Designing an antibody against a heavy-metal-associated domain

The target is a heavy-metal-associated domain-containing protein from Chitinibacteraceae, possibly just one domain of it: MYSLKVTQIGCGSCVAKINNALKALDGSAEIAIDRLAGIIQVKSDAALDEIRMKLNQIGYPTTVV

The starting antibody Fv, numbered sequentially along each chain, is: VH: QVQLVQSGAEVKKPGASVKVSCKASGYTFTNVVIHWVRQAPGQGLEWMGWINLNKDATNFAQIFQGRVTLTRDTSISTAYMDLNRLKSDDTAVYYCARYFIILGPRGYVLEVVWGAGTTVTVSS VL: DIQMTQSPSSLSASVGDRVTITCQASQDIGDLFNWYQQQPGKAPKLLIYDADNLQTGVPSRFSGSGSGTDFTFTISSLQPEDIGTYYCQQDYTHLTFGGGTKLEIK

This is the structural model for those sequences.
Amino acid sequence: MYSLKVTQIGCGSCVAKINNALKALDGSAEIAIDRLAGIIQVKSDAALDEIRMKLNQIGYPTTVV
Amino acid sequence: QVQLVQSGAEVKKPGASVKVSCKASGYTFTNVVIHWVRQAPGQGLEWMGWINLNKDATNFAQIFQGRVTLTRDTSISTAYMDLNRLKSDDTAVYYCARYFIILGPRGYVLEVVWGAGTTVTVSS
Amino acid sequence: DIQMTQSPSSLSASVGDRVTITCQASQDIGDLFNWYQQQPGKAPKLLIYDADNLQTGVPSRFSGSGSGTDFTFTISSLQPEDIGTYYCQQDYTHLTFGGGTKLEIK
Repeated sequence: MYSLKVTQIGCGSCVAKINNALKALDGSAEIAIDRLAGIIQVKSDAALDEIRMKLNQIGYPTTVV
Repeated sequence: QVQLVQSGAEVKKPGASVKVSCKASGYTFTNVVIHWVRQAPGQGLEWMGWINLNKDATNFAQIFQGRVTLTRDTSISTAYMDLNRLKSDDTAVYYCARYFIILGPRGYVLEVVWGAGTTVTVSS
Repeated sequence: DIQMTQSPSSLSASVGDRVTITCQASQDIGDLFNWYQQQPGKAPKLLIYDADNLQTGVPSRFSGSGSGTDFTFTISSLQPEDIGTYYCQQDYTHLTFGGGTKLEIK
């Protein structure tokens, strides 16, 4: 289980991009997002560094929280 | 089965403080953010702020800065809203709520869970 | 903060009527906009999220539309259980609610 902070997730298509990217790493990943707080929670067997790199590639650099 | 259980009604005098609790349970994710919203009698909904239950992080509506304190006890998954220097127009129902997006195979869902509310009455 | 201007403030309609409620944001908020129903003594209930997505368990007679600054909520055929106060709400930054629309049955 990982918790990641991003600056802002400002649209419905932004949520879809995050979902598609993380599901590409782990098709069984469970993802929850608090858009207002800018928090992405991921339950996945994928490595944290892989998840963070993927999110950065699609424009969402993260910090671990 | 996410649930938010709030403390009971309070009656206060002007100038006093009130502390409302909100206990969270039934979560599958470890990082929980609790929002606070109040509603004066016959009025609309007014957002007050949020607190992260797992990390010491908060954000407040500008009109409540300096009067509201949001705290937490992580060991019992409980958020607290403390409002000081109470005035009669602080009479309201105080709700805690959780807003989050769950991603699934067919898209996403916004899940909103509200506590039942805590009535705070401020009267002379 | 973003101001939400909701119209009308009250509405009286008959069972079976089409009901329309509007809300205007003070700035462009995209589709980060929700509709709630509140009955007396209860917490608000989410009906529509992100402008046009129907929440699970909400009847299909409820719908929403709009983007940017202008948003519309519709009940296609009013039912007796739909009485209550309806609130629009943005979640682009903070959580700002409209003033509410009290819906009554004639």

All structures and outcomes here are predicted by a structural model, and none has been confirmed by measurement.

1. What happens with VH Lys55Thr in CDR-H2 and VH Phe100Leu in CDR-H3? Predicted binding is much stronger, and this design becomes the running best. Phe100 only grazes the target's Ala32 and Ile33, whereas the smaller, more flexible leucine settles against both and Asp34. Thr55 loosens lysine's contact with target Val65, and the VH Gly104 backbone gains a hydrogen bond to target Lys23. Leucine may fit this strand better, but either replacement could be responsible.

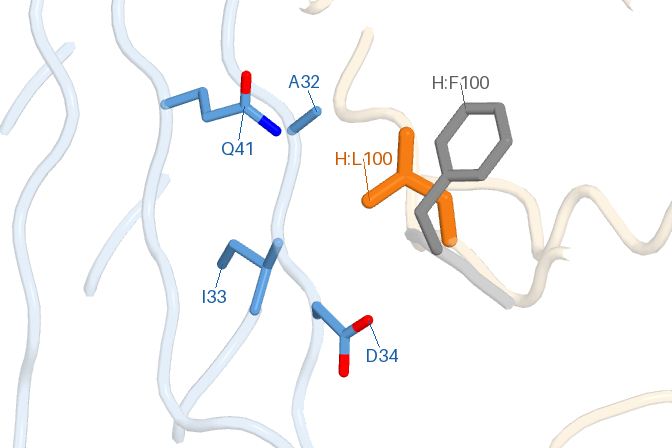
VH Phe100Leu beside target Ala32, Ile33 and Asp34, with the old side chain gray, the new one orange and the target's residues blue. Only one of the repeated predictions is pictured each time, with dashes for its possible hydrogen bonds; the text follows the consensus of the predictions, so the two can differ.

2. How does the running best respond to VH Val33Ile in CDR-H1, VH Leu100Thr and VL Leu32Ala in CDR-L1? Computed binding drops sharply. Beforehand, VH Val33 touches target Asp34, VH Leu100 covers the strand, and VL Leu32 rests on target Gly10, Cys11 and Arg35. Shrinking both leucines plausibly removes useful nonpolar surface, but the model cannot place this variant reliably, so its contacts are unknown.

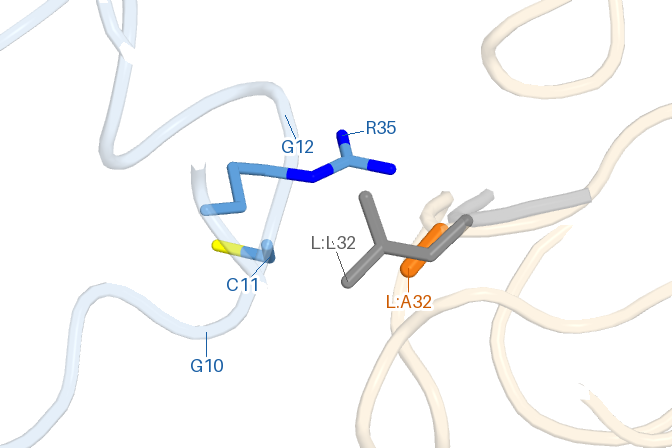
VL Leu32Ala with target Gly10, Cys11, Gly12 and Arg35.

3. What does VH Phe29Asp do in CDR-H1? It is predicted to destabilize the complex greatly. The phenylalanine ring spreads across the target's Met1, Glu30, Ile31, Ala32 and Gln41, while aspartate merely brushes Met1 and Gln41. Hydrogen bonds shift elsewhere, but the likeliest cause is local: a broad nonpolar face gives way to a small negative group near acidic Glu30.

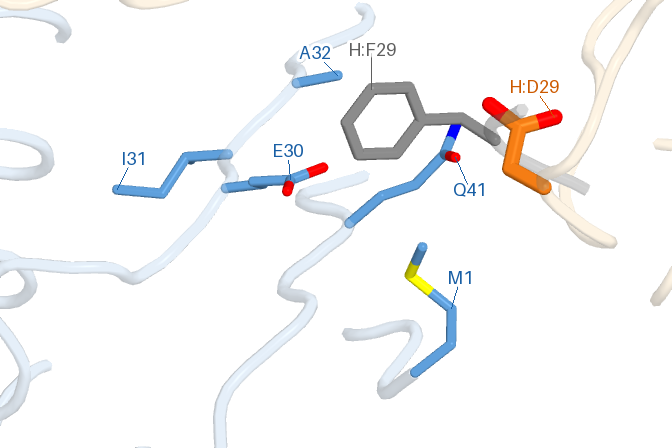
VH Phe29Asp with target Met1, Glu30, Ile31, Ala32 and Gln41.

4. What follows from VH Tyr108Phe, which removes a hydroxyl in CDR-H3? Predicted binding is far weaker. The ring keeps its contact with target Val15 and even adds Ala16 and Asn19 on that helix. However, VH Gly104 loses its hydrogen bonds to target Asn19 and Lys23, and VL Asp50 its salt bridge to target Arg35. The tyrosine may help position its surroundings, though the contacts reveal no direct role for its hydroxyl.

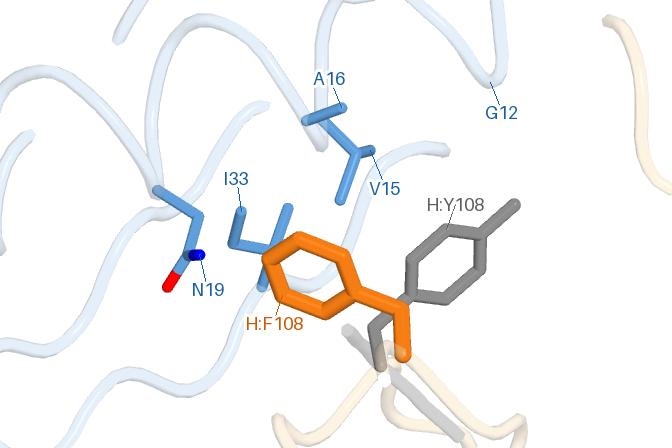
VH Tyr108Phe with target Val15, Ala16 and Asn19.

5. How does VH Ala57Glu fare in CDR-H2? Computed binding goes up, making this the running best. Alanine has no lasting contact with the target, but the longer, negative glutamate forms a salt bridge with Lys5 on a target strand. Pairing with that charge probably explains the gain.

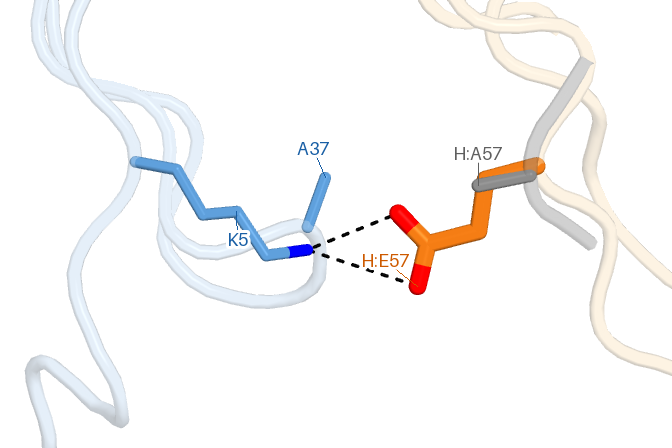
VH Ala57Glu with target Lys5 and Ala37.

6. What comes of VH Tyr99Met and VH Ile101Leu in CDR-H3, with VL Tyr92Asp in CDR-L3? The set is predicted to boost binding and is carried forward. Leu101 retains the backbone hydrogen bond to target Ile33 and the packing on Ile33 and Arg35, but lets go of Val15. Before and after, VH 99 only skims target Asp34, and VL 92 target Leu36. VH Thr55 moves closer to target Val65, while the bond to target Lys23 disappears. These contacts do not clearly explain the improvement.

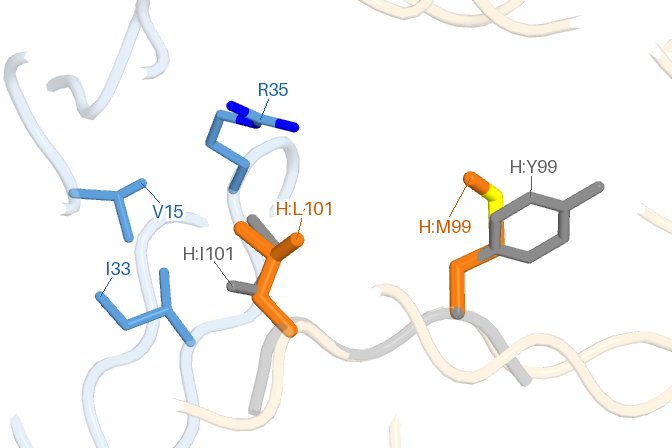
VH Ile101Leu and VH Tyr99Met with target Val15, Ile33 and Arg35.

7. Where do VH Leu100Ala, Leu101Ile and Gly104Leu, all in CDR-H3, take the design? Computed binding goes down steeply. Alanine gives up leucine's packing on target Ala32 and Asp34, and VH Asn31 loses its hold on target Ser3 and Ile39. Ile101 regains target Val15 and the Leu104 backbone reaches target Lys23, evidently without compensating. The gap at position 100 is a reasonable suspect.

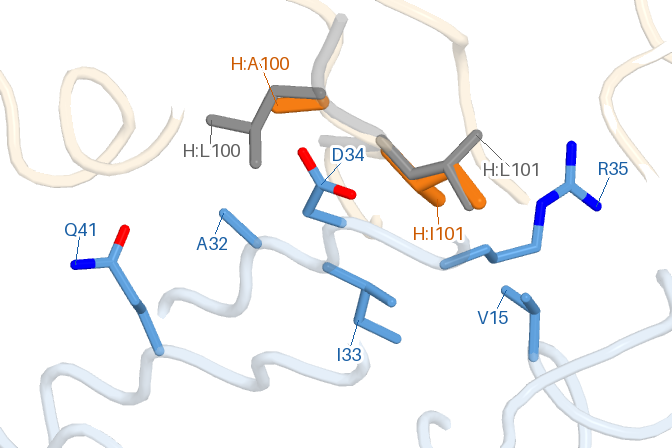
VH Leu101Ile and VH Leu100Ala with target Val15, Ala32, Ile33, Asp34 and Arg35.

8. What if VL Asp92Tyr restores the original residue? Predicted binding is about the same, so aspartate stays. Both side chains lightly touch target Leu36, and tyrosine also brushes Gln8. This position seems peripheral, which suggests that the gain in trial 6 comes from one or both VH replacements.

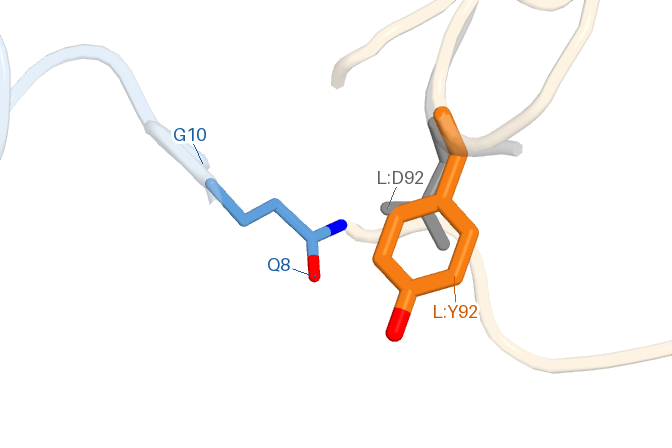
VL Asp92Tyr with target Gln8 and Gly10.

9. What is the effect of VH Thr30Ala in CDR-H1 plus VH Leu101His and Gly107Ala in CDR-H3? They are predicted to diminish binding severely. Ala30 preserves the backbone bond to target Gln41, and Ala107 loses a faint contact with target Asn19. The more polar His101 keeps its backbone bond but packs on target Val15 instead of Ile33 and Arg35. The VL Asp50 salt bridge and the VH Gly104 bond to Asn19 also vanish, so disturbed contacts around Arg35 and the helix may both contribute.

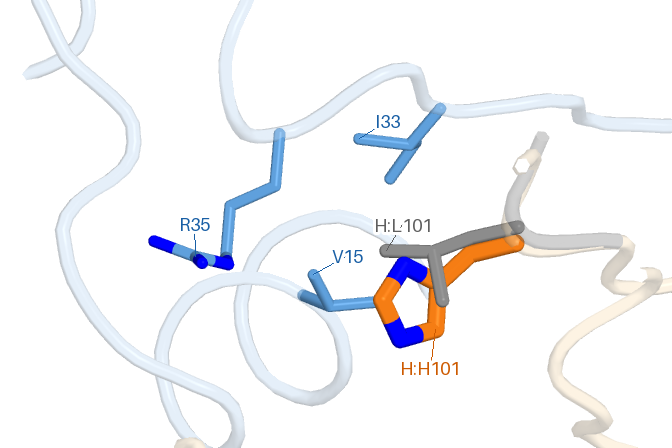
VH Leu101His with target Val15, Ile33 and Arg35.

10. And VH Leu101Val together with VL Asp50Leu in CDR-L2? The pair is predicted to destabilize the complex substantially. The shorter valine still holds target Ile33 but no longer reaches Arg35, and uncharged VL Leu50 cannot make aspartate's salt bridge to that arginine. VH Gly104 also releases target Asn19. Stripping Arg35 of both packing and a countercharge is a likely cause, with neither replacement singled out.

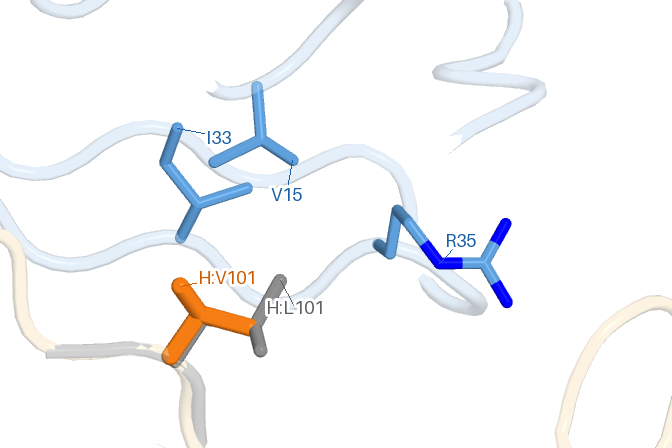
VH Leu101Val with target Val15, Ile33 and Arg35.

11. What does VH Gly104Leu do on its own? Computed binding barely moves, and glycine is retained. The backbone keeps its hydrogen bond to target Asn19 and adds one to Lys23, while the new side chain finds no packing partner. This points to the replacements at VH 100 and 101 as the source of the loss in trial 7.

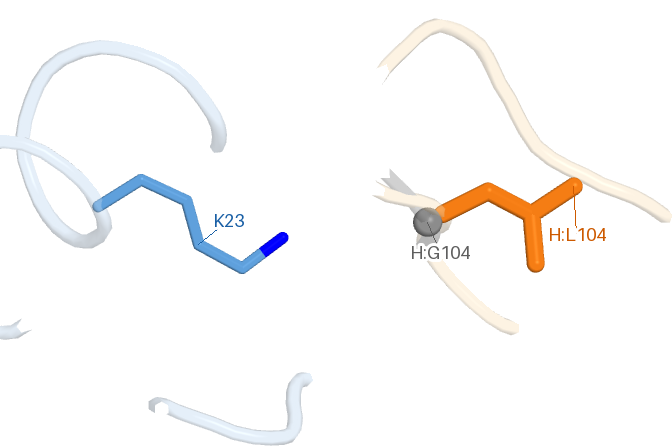
VH Gly104Leu with target Lys23.

12. How about VL Asp31Leu in CDR-L1? Predicted binding is essentially unchanged, and the running best stands. Aspartate only grazes the target's Cys11 and Gly12, and leucine makes no persistent contact. A nonpolar side chain presumably offers little where it has nothing to lie against.

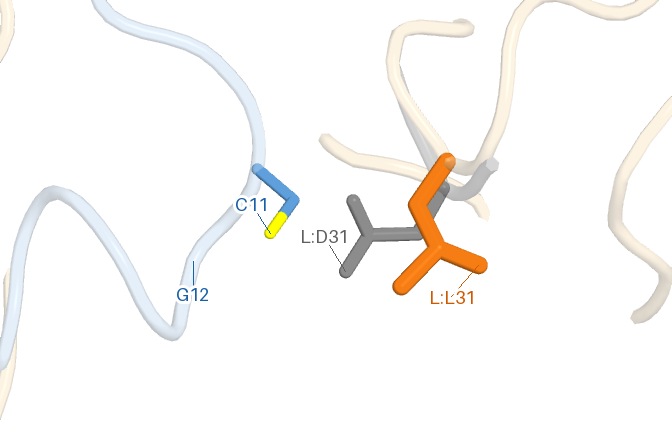
VL Asp31Leu with target Cys11 and Gly12.

13. What results from VH Trp50Val and Thr55Leu in CDR-H2, combined with VH Leu100Lys? Predicted binding is much weaker. Valine loses the large tryptophan ring's contact with Ala37 in a target loop, while Leu55 still meets target Val65. Lys100 keeps target Ala32 and forms a hydrogen bond to Gln41, but leaves Asp34. The missing ring, or a charge where leucine used to fit, could account for the drop.

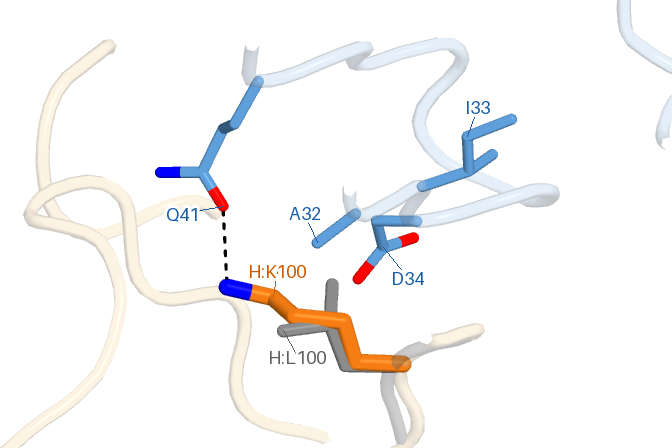
VH Leu100Lys with target Ala32, Ile33, Asp34 and Gln41.

14. How do VH Asn52Thr and Glu57Leu in CDR-H2 fare alongside VH Tyr108His? Computed binding goes down. Thr52 loses a slight contact with target Ile39, and His108 still rests on target Val15. Leu57 lies against target Lys5 but cannot pair with its charge. Given trial 5, the lost salt bridge probably contributes, despite new contacts from VH His35 to target Asp34 and Leu36.

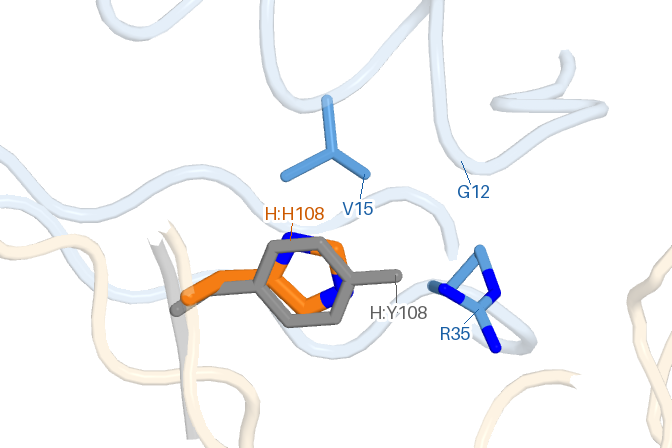
VH Tyr108His with target Gly12, Val15 and Arg35.

15. What about VH Phe29Leu, VH Pro105Ile in CDR-H3 and VL Asp92Glu? This combination is predicted to diminish binding. Leu29 holds target Met1 and Ala32 but gives up Glu30, Ile31 and Gln41, and nearby VH Asn31 loses packing on target Ile39 and Gln41. VH Ile105 and VL Glu92, like the residues they replace, hardly meet the target. Together with trial 3, this suggests that position 29 benefits from the ring's breadth as well as its nonpolar character.

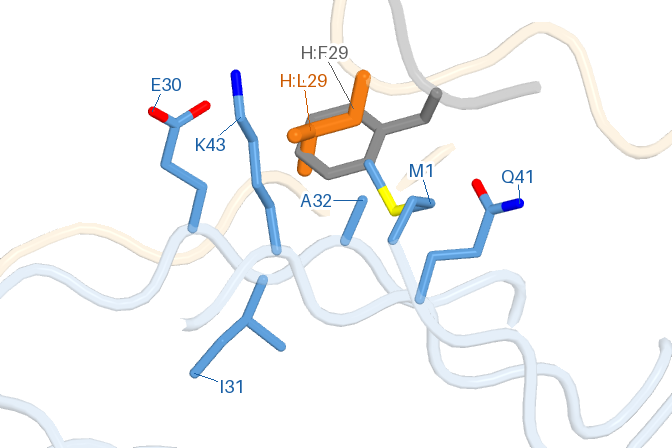
VH Phe29Leu with target Met1, Glu30, Ile31, Ala32 and Gln41.

16. What happens when CDR-H3 takes VH Ile102Tyr and Leu103Ile? Computed binding falls a long way. Tyr102 trades light contact with target Ile31 and Ala32 for a hydrogen bond to Glu30. Leu103 lies between the target's helix and strand, against Val15, Asn19, Ile31 and Ile33. Isoleucine keeps the backbone bond to Ile31 but loses Ile33, and VH Gly104 loses its bond to Asn19, so the loop may sit less snugly.

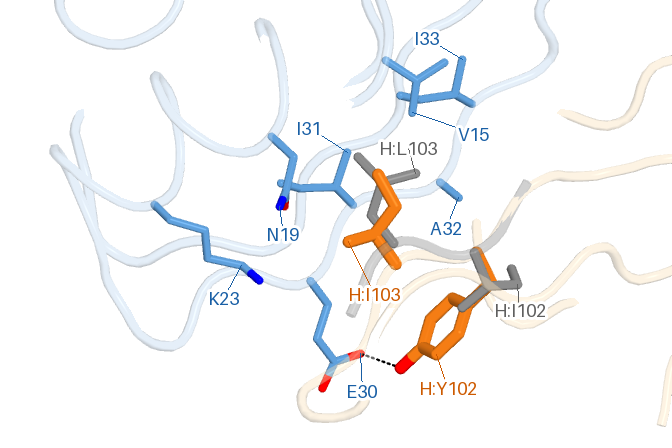
VH Leu103Ile and VH Ile102Tyr with target Val15, Asn19, Glu30, Ile31 and Ile33.

17. What does VH Leu103Ile do alone? Predicted binding is weaker, though less so than in trial 16. Packing on target Val15 and Ile33 is lost, along with the neighboring backbone bond to Asn19. Isoleucine matches leucine in size but branches nearer the backbone, which probably suits this groove less well. The comparison also implies that Tyr102 adds to the loss in trial 16, despite its hydrogen bond.

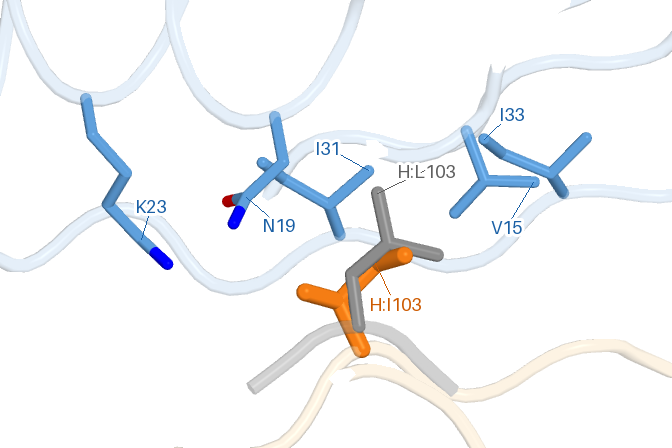
VH Leu103Ile with target Val15, Asn19, Ile31 and Ile33.

The best design overall comes from trial 6 and carries VH Lys55Thr, Ala57Glu, Tyr99Met, Phe100Leu and Ile101Leu, plus VL Tyr92Asp. Its interface is modelled with confidence, and its predicted binding is far stronger than that of the starting antibody.

Its sequence is: VH: QVQLVQSGAEVKKPGASVKVSCKASGYTFTNVVIHWVRQAPGQGLEWMGWINLNTDETNFAQIFQGRVTLTRDTSISTAYMDLNRLKSDDTAVYYCARMLLILGPRGYVLEVVWGAGTTVTVSS VL: DIQMTQSPSSLSASVGDRVTITCQASQDIGDLFNWYQQQPGKAPKLLIYDADNLQTGVPSRFSGSGSGTDFTFTISSLQPEDIGTYYCQQDDTHLTFGGGTKLEIK

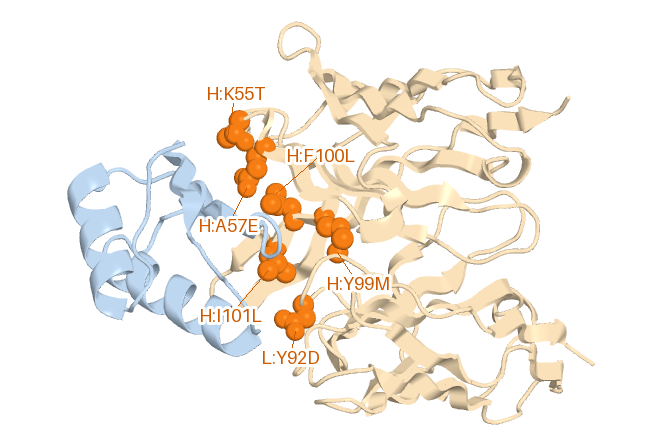
The whole final complex, with the target pale blue, the antibody pale orange and the side chains that differ from the start as orange spheres.

For this target, the predictions favor a CDR-H3 that forms backbone hydrogen bonds with the strand at Ile31 and Ile33 and covers the surrounding surface with leucines. The evidence is clearest for VH Leu103, between helix and strand, while support for VH Leu100 and Leu101 comes from combined replacements. They also favor a broad phenylalanine ring at VH 29, over target Met1 and Glu30 to Ala32, and tyrosine at VH 108 against target Val15.

Acidic partners suit the target's positive charges: VH Glu57 for Lys5 and, less directly tested, VL Asp50 for Arg35. VH Trp50 and VL Leu32 look worth keeping against the target's loops, though neither is tested alone. VL 31, VL 92 and VH 104 tolerate the single replacements tried.

The predictions argue against a small or acidic residue at VH 29, isoleucine at VH 103, phenylalanine at VH 108 and removing the partners of Lys5 or Arg35. An added hydrogen bond is no assurance of a better design, especially when established packing is lost along the way.